# Reading a Resolvase Binder One Replacement at a Time

The target is a resolvase from *Pseudomonas*, and the binder is a 72-residue minibinder.

Target sequence: MTATIAYVRVSTDDQTTEAQRHAISQRFNVSEWFSDEATSGATKALQREGFKALHAYARKGDTVVVAAIDRLGRDTIDVLETVEALKAKGVTVVSMREGVAADRKLTQFRPLC

Starting binder sequence: DERIRRRLIREIRPLLRRIRREGPPPEFYSPEHARVVALFLRGDEGRGEAILRRMSLMSLIQAMVALEAALQ

Predicted complex (target, then binder):
């Protein structure tokens, strides 16, 4: 059986972390969750404890879901290397939200550009 | 790195052609990504390619990931 695996970066803001988990859970039936502290963003993804555990767990045919693709690396090259490492195992990566300039509008204020 | 950009575009091009044949395309929030997909779907690969060549590396990676997931 293939598994849907979620990776989240937890923050000191519990509301942000809970929002990530909720959004992913509403769209995917997640079998396993892996996480790293938000401060781990300075570390290459494959060196983060949570992501290393995810990489060791994931098998051919599994799907890895992230809230945004930039969760997968400290910089653009690291993101590419991380995506390629998962592809090498036959693992599909799904990013729920990604746009170069996509910002959600504020719920209570008009944007003042 | 220009070499990495060229490699990513080489991987993305056949994915876009497969999406045109097999659909459905992934939904992108970015207007730039949406424009590339629309151009390839109508057969205007030249203009689609021109946009790909000016996209950031992160945008190219996201496009590759989303297209691969849509074709799974």
């Amino acid at each position: 059986m293939t598994a849907t695996i979620a990776y989240v970066r937890v923050s000191t803001d519990d509301q942000t972390t809970e929002a990530q988990r909720h959004a992913i859970s509403q769209r995917f039936n997640v079998s396993e969750w892996f996480s790293d502290e938000a401060t781990s963003g300075a570390t290459k993804a494959l060196q983060r404890e949570g992501f290393k555990a995810l990489h060791a767990y994931a098998r051919k045919g599994d799907t890895v879901v992230v809230a945004a693709i930039d969760r997968l690396g400290r910089d653009t090259i690291d993101v590419l290397e991380t995506v390629e490492a998962l592809k090498a195992k036959g693992v599909t990566v799904v990013s729920m939200r990604e746009g170069v300039a996509a910002d959600r509008k504020l719920t209570q204020f008009r944007p003042l550009c | 790195d220009e070499r990495i950009r060229r490699r990513l575009i080489r991987e993305i091009r056949p994915l876009l052609r497969r999406i045109r044949r097999e659909g459905p395309p992934p939904e992108f929030y970015s207007p730039e990504h949406a424009r590339v997909v629309a151009l390839f779907l109508r057969g205007d690969e030249g203009r689609g390619e021109a946009i790909l060549r000016r996209m950031s590396l992160m945008s190219l990676i996201q496009a590759m990931v989303a297209l691969e997931a849509a074709l799974q």

Every structure and every binding outcome described here was computed, and none was measured in a laboratory.

## Helices 1 and 4 on the target's helices

Arg7Glu/Met58Leu/Glu68Ile binding outlook: likely strongly negative, so the baseline stays. In the baseline, helix 1's Arg7 forms a salt bridge with the target's Glu84. On helix 4, Met58 packs against the target's Thr76 and Val79, and Glu68 pairs with its Lys87. The model gives no trustworthy pose for the variant, so its new contacts can't be read. A likely factor is charge: Glu7 would face Glu84 with the same sign, and Ile68 has nothing to offer Lys87's charge.

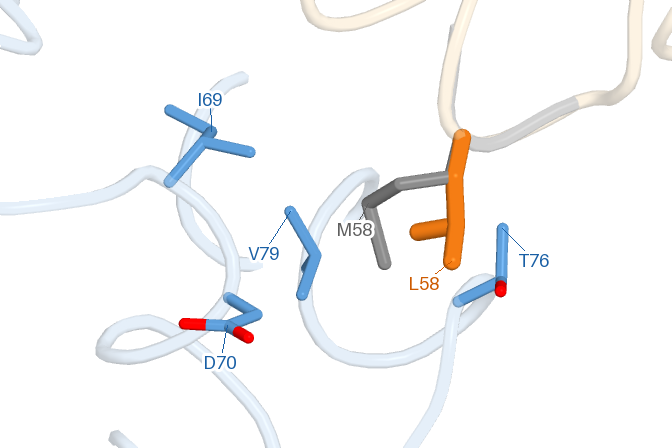
Met58Leu near the target's Ile69, Asp70, Thr76 and Val79, with the old side chain gray, the new one orange and the target blue; the variant is laid onto the earlier design's pose. Only one of the repeated predictions is pictured each time, with dashes for its possible hydrogen bonds; the text counts only contacts that most of the models share.

Glu32Asp/Ile61Ala/Met64Ile on the binder: predicted binding is far down vs. the baseline, which is kept. Glu32, on helix 2, has no steady contact to lose. Ile61 packs on the target's Leu80 from helix 4, and Met64 makes only light contact with Leu80, Val83 and Lys87. The docked arrangement is again too uncertain to interpret. Alanine's smaller side chain probably fills less of the space beside Leu80, but the three replacements aren't separated.

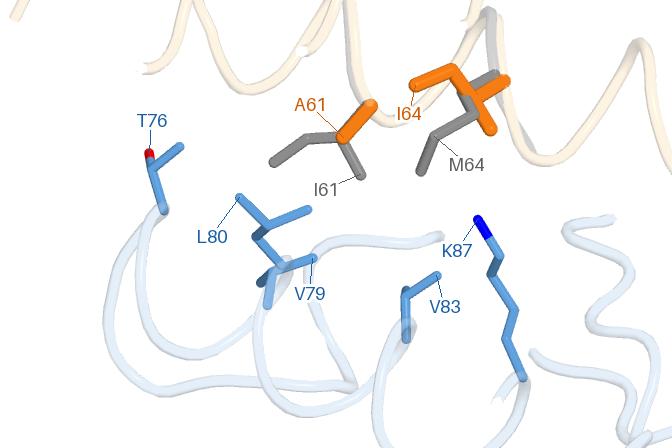
Ile61Ala and Met64Ile near the target's Thr76, Val79, Leu80, Val83 and Lys87, with the variant laid onto the earlier design's pose.

Judged against the baseline, the Ile4Trp/Gln62Ser/Glu68Ala variant's predicted hold on the target is looser, and it isn't carried forward. Some contacts do grow: Trp4 on helix 1 packs on the target's Ile77 and Leu80, where Ile4 made only light contact, and the unchanged Ile61 reaches Val79. Ser62 still packs on the target's Glu98, as Gln62 did. Ala68, however, has no steady contact. Losing the charge pair with Lys87 may outweigh the added packing.

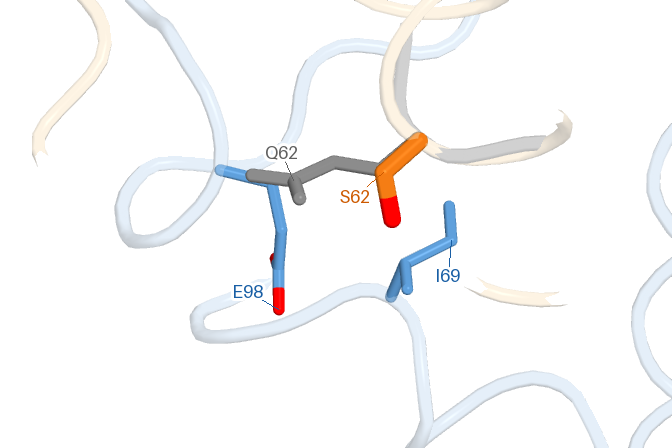
Gln62Ser near the target's Ile69 and Glu98, with the old binder laid onto the new pose.

Met58Phe/Ile61Leu/Glu68Met binding outlook: likely negative, and the baseline holds its place. The binder shifts on the target. Phe58 now packs on Ile69, Asp70 and Thr76 but gives up Val79, while Leu61 spreads over Ile69, Val79 and Leu80. Met68 still packs on Lys87, without the salt bridge that Glu68 made. So there is more greasy contact and less charge pairing, and the latter is one plausible reason for the result.

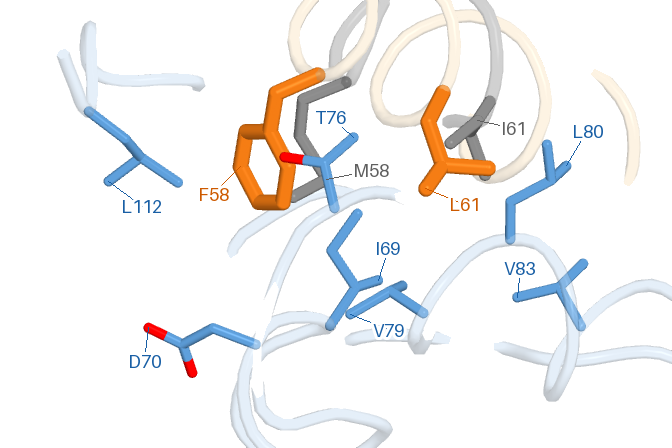
Met58Phe and Ile61Leu near target residues including Ile69, Asp70, Thr76, Val79 and Leu80.

Arg7Met/Ser59Leu/Ile61Gln on the binder: predicted binding is far down vs. the baseline, which remains in use. Arg7 had its salt bridge with the target's Glu84, Ile61 had its packing on Leu80, and Ser59 had no steady contact. No reliable pose emerges for the variant. Met7 can't supply a positive charge, and Gln61 places a polar group where a greasy one had been, so either could contribute.

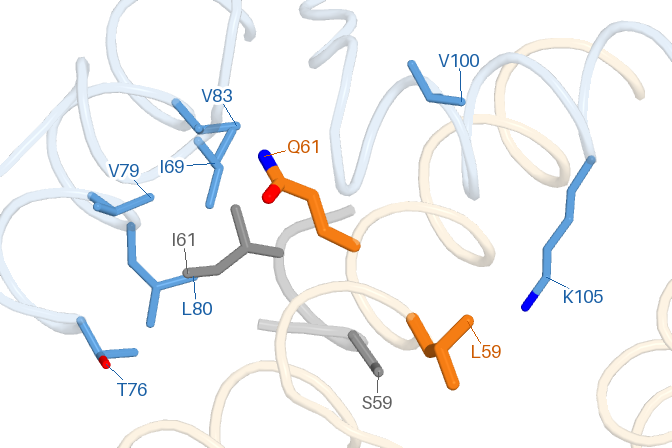
Ile61Gln and Ser59Leu near target residues including Ile69, Thr76, Val79, Leu80 and Val83.

## Helix 4 between Glu84 and Glu98

Judged against the baseline, the Leu41Ala/Met64Arg/Ala66Thr variant's predicted hold on the target is firmer, and it becomes the new baseline. Arg64 forms a salt bridge with the target's Glu84, where Met64 had only brushed its surroundings. It also sits near Lys87, a like charge. Thr66 lightly touches Glu98, and position 41, on helix 2, has no steady contact before or after. Glu11's salt bridge with Lys87 disappears. The new opposite-charge pair with Glu84 is a reasonable explanation, though not an isolated one.

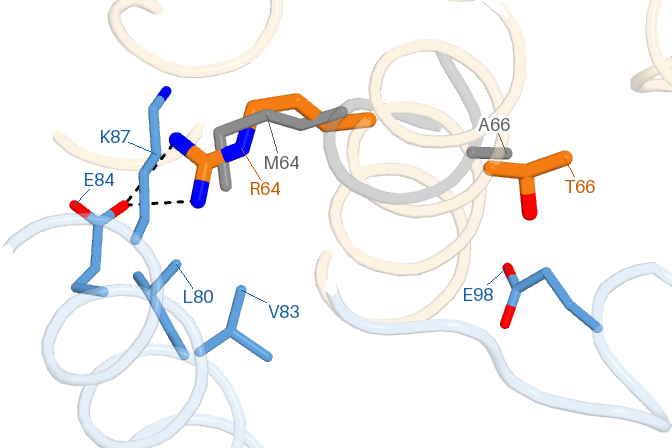
Met64Arg and Ala66Thr near the target's Leu80, Val83, Glu84, Lys87 and Glu98.

## The loop between helices 1 and 2

Arg7Val/Tyr29Ile/Ile61Leu binding outlook: likely strongly negative, so the baseline is unchanged. Tyr29, in the loop, packs on the target's Gly99 and Val100; Ile29 only grazes Glu98. Val7 has no steady contact in place of Arg7's salt bridge with Glu84. Leu61 keeps Leu80 and adds Val79. The pose moves, and Glu68 no longer packs on Lys87. Loss of the charge at position 7 probably matters, alongside the weaker loop contact.

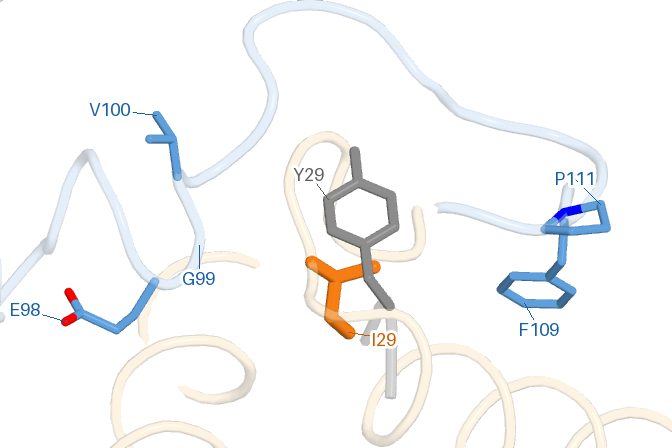
Tyr29Ile near target residues including Glu98, Gly99 and Val100.

Glu27Gly/His33Leu/Ala38Arg on the binder: predicted binding is up vs. the baseline, and this candidate replaces it. Glu27 had no steady contact; Gly27 lies lightly against the target's Gly99, Val100 and Ala101. Positions 33 and 38, on helix 2, have no steady contact in either design. The pose shifts, and the backbone of neighboring Phe28 gains a hydrogen bond with Gly99's backbone. Glycine's small size may let the loop sit closer, but the contacts don't show what the helix 2 replacements contribute.

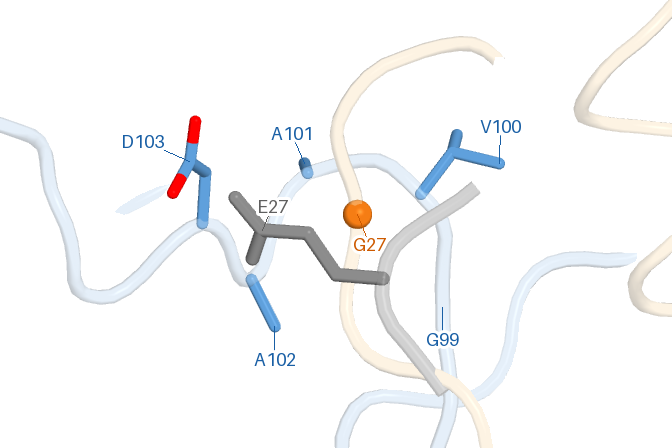
Glu27Gly near the target's Gly99, Val100, Ala101, Ala102 and Asp103.

Judged against the baseline, the Arg7His/Gly27Val/Ile61Trp variant's predicted hold on the target is much looser, and the baseline stays. Before the change, Arg7 pairs with the target's Glu84, Gly27 lies lightly on the Gly99–Ala101 stretch, and Ile61 packs on Ile69 and Leu80. The variant's pose can't be trusted. Trp61 is much bulkier than isoleucine and may not fit the same space, but His7 and Val27 are equally open to suspicion.

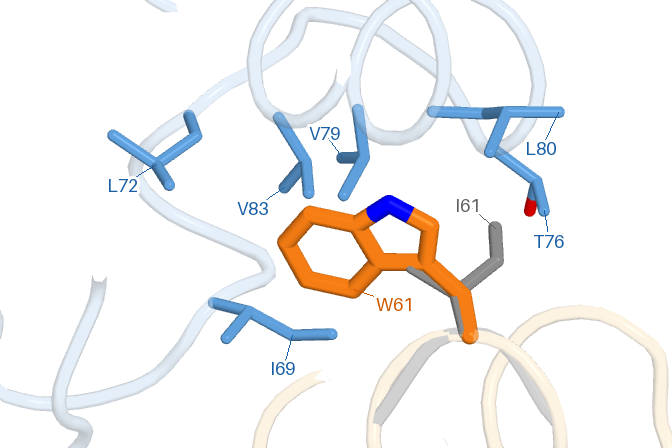
Ile61Trp near target residues including Ile69, Thr76, Val79 and Leu80, with the variant laid onto the earlier design's pose.

Gly27Tyr/Phe28Tyr/Leu57Asn binding outlook: likely strongly negative, and the baseline is retained. Tyr27 lightly touches the target's Val94, Thr107 and Phe109 instead of the Gly99–Ala101 stretch. Phe28 had packed on Glu98 and shared a backbone hydrogen bond with Gly99; Tyr28 merely grazes Leu106. On helix 4, Leu57's packing on Thr76 fades to a light touch from Asn57, although Ile61 gains Val79. The larger side chain at position 27 may push the loop off its old site.

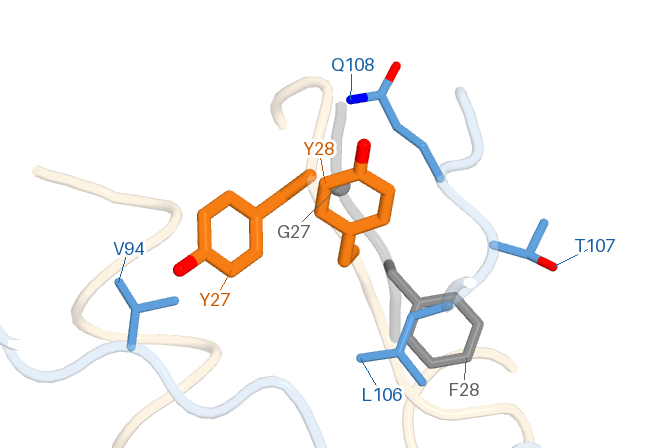
Phe28Tyr and Gly27Tyr near the target's Val94, Leu106, Thr107 and Gln108, with the old binder laid onto the new pose.

Arg7Gln/Pro26Asn on the binder: predicted binding is down vs. the baseline, which stays in place. Gln7 has no steady contact, so the salt bridge with the target's Glu84 is gone. Pro26, in the loop, had lightly touched Val100 and Asp103; Asn26 has no steady contact there. The pose also shifts, and Phe28 loses its backbone bond with Gly99. Glutamine is polar but uncharged, which may explain part of the drop.

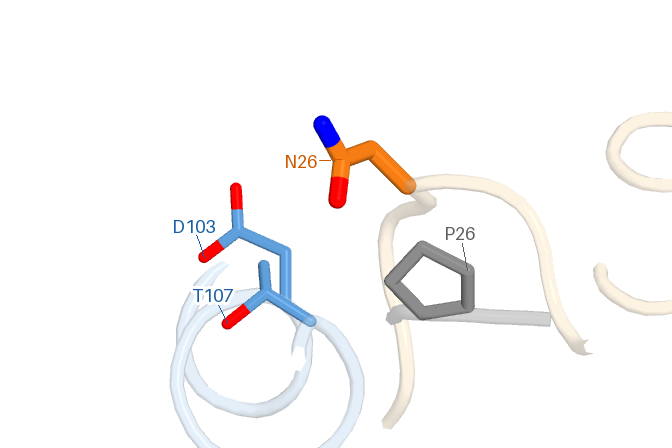
Pro26Asn near the target's Asp103 and Thr107.

## Loop position 28 and helix position 64

Judged against the baseline, the Phe28Leu/Arg64His variant's predicted hold on the target is much looser, and the change is dropped. Leu28 packs on the target's Ala102, giving up Glu98 and the backbone bond with Gly99. Arg64 had packed on and paired with Glu84; His64 only skims Lys87. The pose moves as well. Histidine carries a positive charge less dependably than arginine, a likely handicap beside Glu84.

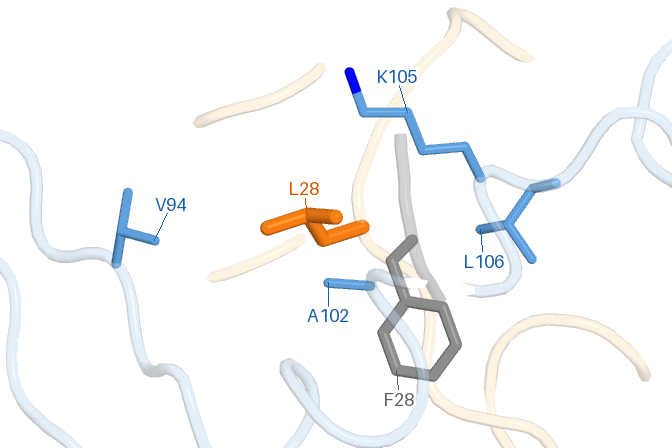
Phe28Leu near the target's Val94, Ala102, Lys105 and Leu106, with the old binder laid onto the new pose.

Gln62Met/Arg64Asn binding outlook: likely strongly negative, leaving the baseline as it was. Gln62 packs on the target's Ile69 and Glu98, and Arg64 holds its salt bridge with Glu84. The variant has no dependable pose to show what replaces them. Asn64 is shorter than arginine and uncharged, so it can't restore that charge pair. Met62's share of the loss is unknown.

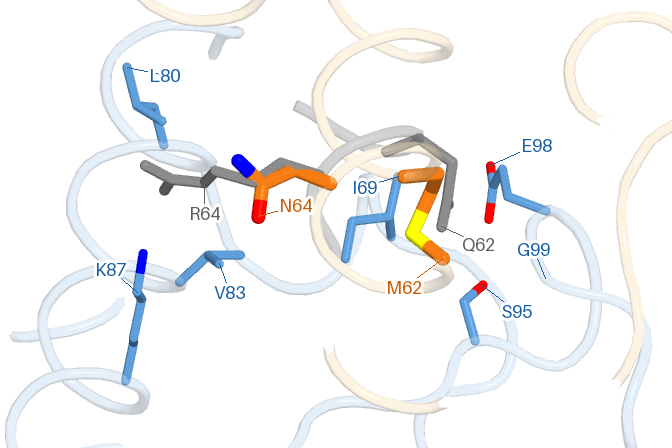
Gln62Met and Arg64Asn near target residues including Ile69, Leu80, Lys87 and Glu98.

Phe28Leu/Arg64Trp on the binder: predicted binding is down vs. the baseline, which is kept. Trp64 packs broadly, on the target's Leu80, Val83, Glu84 and Lys87, but has no charge to pair with Glu84. Leu28 this time lands on Gln108, the pose shifts, and Glu68 stops packing on Lys87. With the same Leu28, His64 gave a larger predicted drop, so Trp64 looks like the milder of the two, perhaps because of its greater contact.

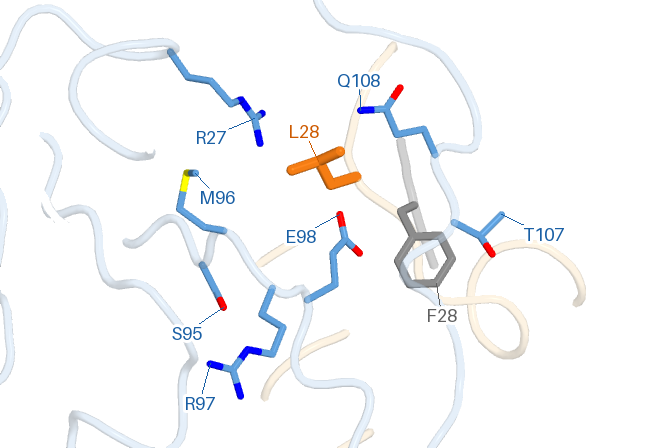
Phe28Leu near target residues including Ser95, Met96, Arg97, Glu98 and Gln108.

## Position 29 and the Gly99–Ala101 stretch

Judged against the baseline, the Tyr29Gln/Glu32Gln variant's predicted hold on the target is firmer, and it becomes the new baseline. Tyr29 had lost its steady contact when the pose shifted earlier. Gln29's side chain now hydrogen-bonds to the backbone of the target's Met96 and Gly99, its own backbone bonds with Gly99's, and it packs on Gly99, Val100 and Ala101. Pro26 and Phe28 pack on Val100, and Gly27's backbone bonds with Ala101's. Phe28's backbone bond with Gly99 is lost. Position 32 has no steady contact either way. Glutamine's polar side chain suits exposed backbone groups, a likely advantage here.

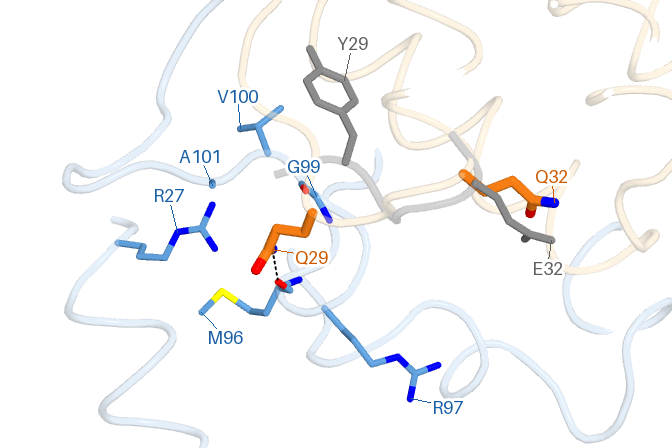
Tyr29Gln and Glu32Gln near target residues including Met96, Arg97, Gly99, Val100 and Ala101.

## Helix 4 against the target's helices and Glu98

Arg5Gln/Gln62Glu/Arg64Trp binding outlook: likely negative, so the baseline stands. Position 5, on helix 1, has no steady contact before or after. Glu62 still packs on the target's Ile69 and Glu98 and adds a hydrogen bond to Ser95, but it brings a negative charge close to Glu98. Trp64 again packs widely without Arg64's salt bridge to Glu84. The pose shifts, and Pro26 and Gly27 lose their contacts with Val100 and Ala101. Less favorable charge at both helix positions is a fair guess at the cause.

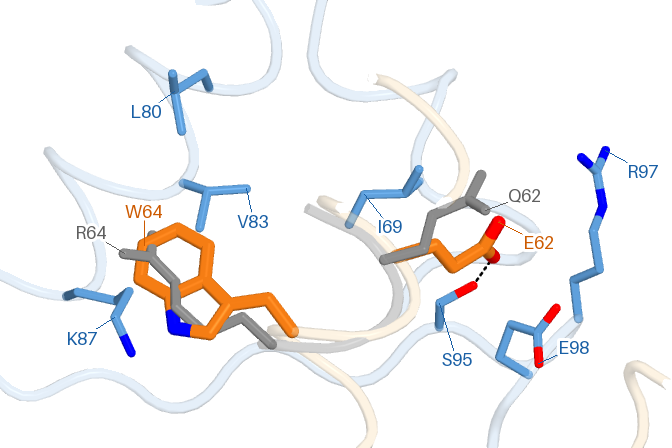
Gln62Glu and Arg64Trp near target residues including Ile69, Leu80, Lys87, Ser95 and Glu98.

Glu22Lys/Met58Ala/Ala70Leu on the binder: predicted binding is down vs. the baseline, which isn't replaced. Positions 22 and 70 have no steady contact in either design. Met58's packing on the target's Thr76 and Val79 gives way to Ala58 packing on Glu98. Elsewhere, Ile4 gains Thr76 and Ile61 gains Val79, but the unchanged Arg7 loses its salt bridge with Glu84 as the pose shifts. Alanine's small size may leave helix 4 less well anchored.

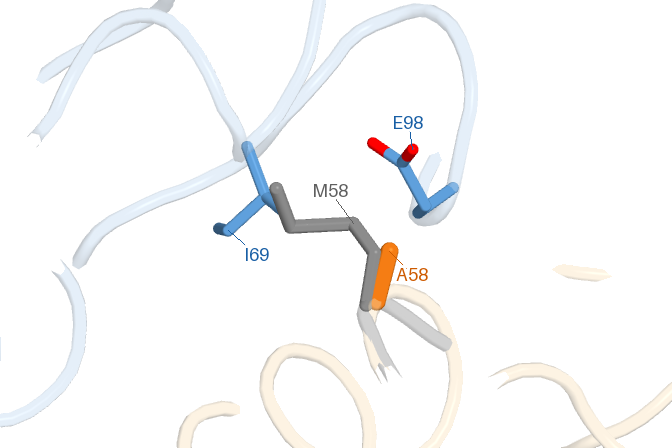
Met58Ala near the target's Ile69 and Glu98, with the old binder laid onto the new pose.

Judged against the baseline, the Gln29Thr/Gln62Glu/Ala69Ile variant's predicted hold on the target is looser, and the baseline remains. Thr29 keeps hydrogen bonds to the target's backbone, now at Arg97 and Gly99, but drops the packing on Gly99, Val100 and Ala101. Glu62 again sits close to Glu98. Ile69, on helix 4, packs on Val94, where Ala69 had only light contacts, while Gln72 stops packing on Thr92. Threonine's shorter side chain probably covers less of the loop.

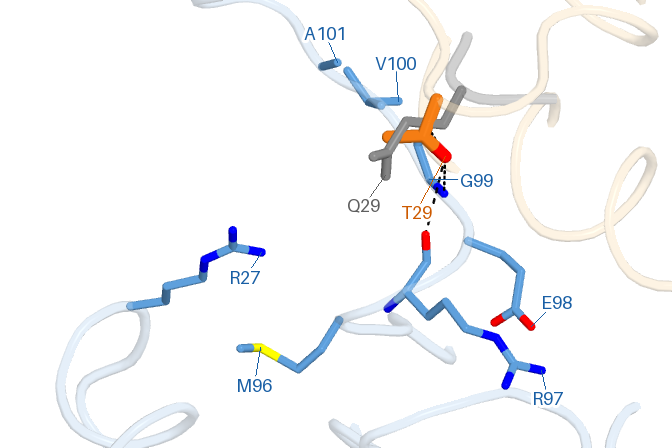
Gln29Thr near target residues including Met96, Arg97, Glu98, Gly99 and Val100.

Arg7Gln/Met58Phe/Ala69Ile binding outlook: likely strongly negative, and the baseline is unchanged. Arg7 pairs with the target's Glu84, Met58 packs on Thr76 and Val79, and Ala69 lies lightly along Thr92, Val93 and Val94. The variant yields no pose firm enough to compare. Removing the positive charge at position 7 is a plausible contributor, but the bulkier side chains at 58 and 69 can't be ruled out.

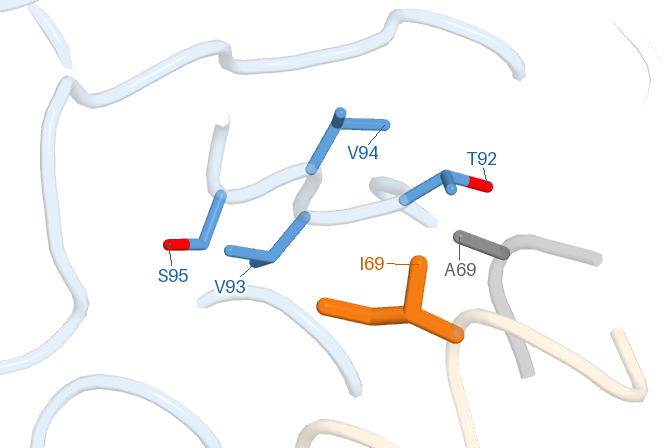
Ala69Ile near the target's Thr92, Val93, Val94 and Ser95.

## The overall best design

The best design overall is the one that arrived with Tyr29Gln/Glu32Gln. It also carries Leu41Ala/Met64Arg/Ala66Thr and Glu27Gly/His33Leu/Ala38Arg, and its predicted binding is far better than the starting design's.

Final binder sequence: DERIRRRLIREIRPLLRRIRREGPPPGFQSPQLARVVRLFARGDEGRGEAILRRMSLMSLIQARVTLEAALQ

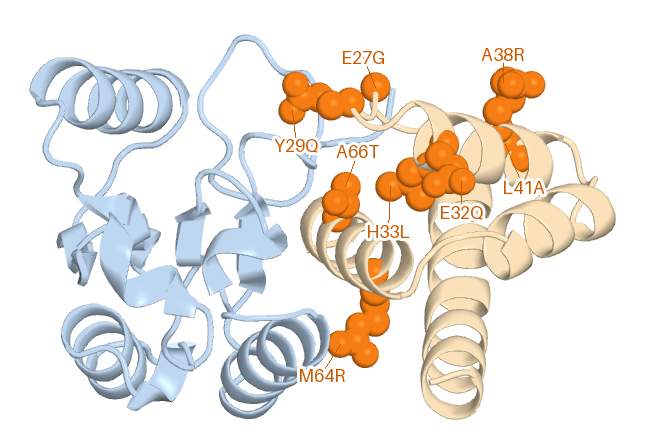
The whole final complex, with the target in pale blue, the binder in pale orange, and side chains that differ from the start as orange spheres.

## What this target wants from a binder

The predictions favor positive charge facing the target's Glu84. Arg7 and Arg64 both supply it, and every candidate that replaces either one scores lower, though always alongside other changes. Nearby, Glu68 suits Lys87; alanine, methionine and isoleucine there all appear in weaker candidates.

Between these charges, the predictions favor keeping medium-sized greasy side chains on helix 4: Leu57 and Met58 near Thr76, Ile61 against Leu80, and Val65 among Ile69, Val83 and Val93. Smaller, larger and polar replacements were tried across positions 57, 58 and 61, and none came out ahead. Extra packing alone didn't rescue them. Val65 itself was never changed.

Near Glu98, an uncharged polar residue such as Gln62 looks safer than glutamate, and Thr66 hydrogen-bonds to Glu98's backbone in the final model. In the loop, the favored pattern is Gly27, Phe28 and Gln29: small, aromatic, then polar and long enough both to bond with the target's backbone and to pack on Gly99–Ala101.

What to avoid, then, is negative charge near Glu84 or Glu98, loss of the charge partner for Lys87, and bulk at position 27. Since nearly every candidate combined several replacements, these are preferences to test one position at a time, not settled rules.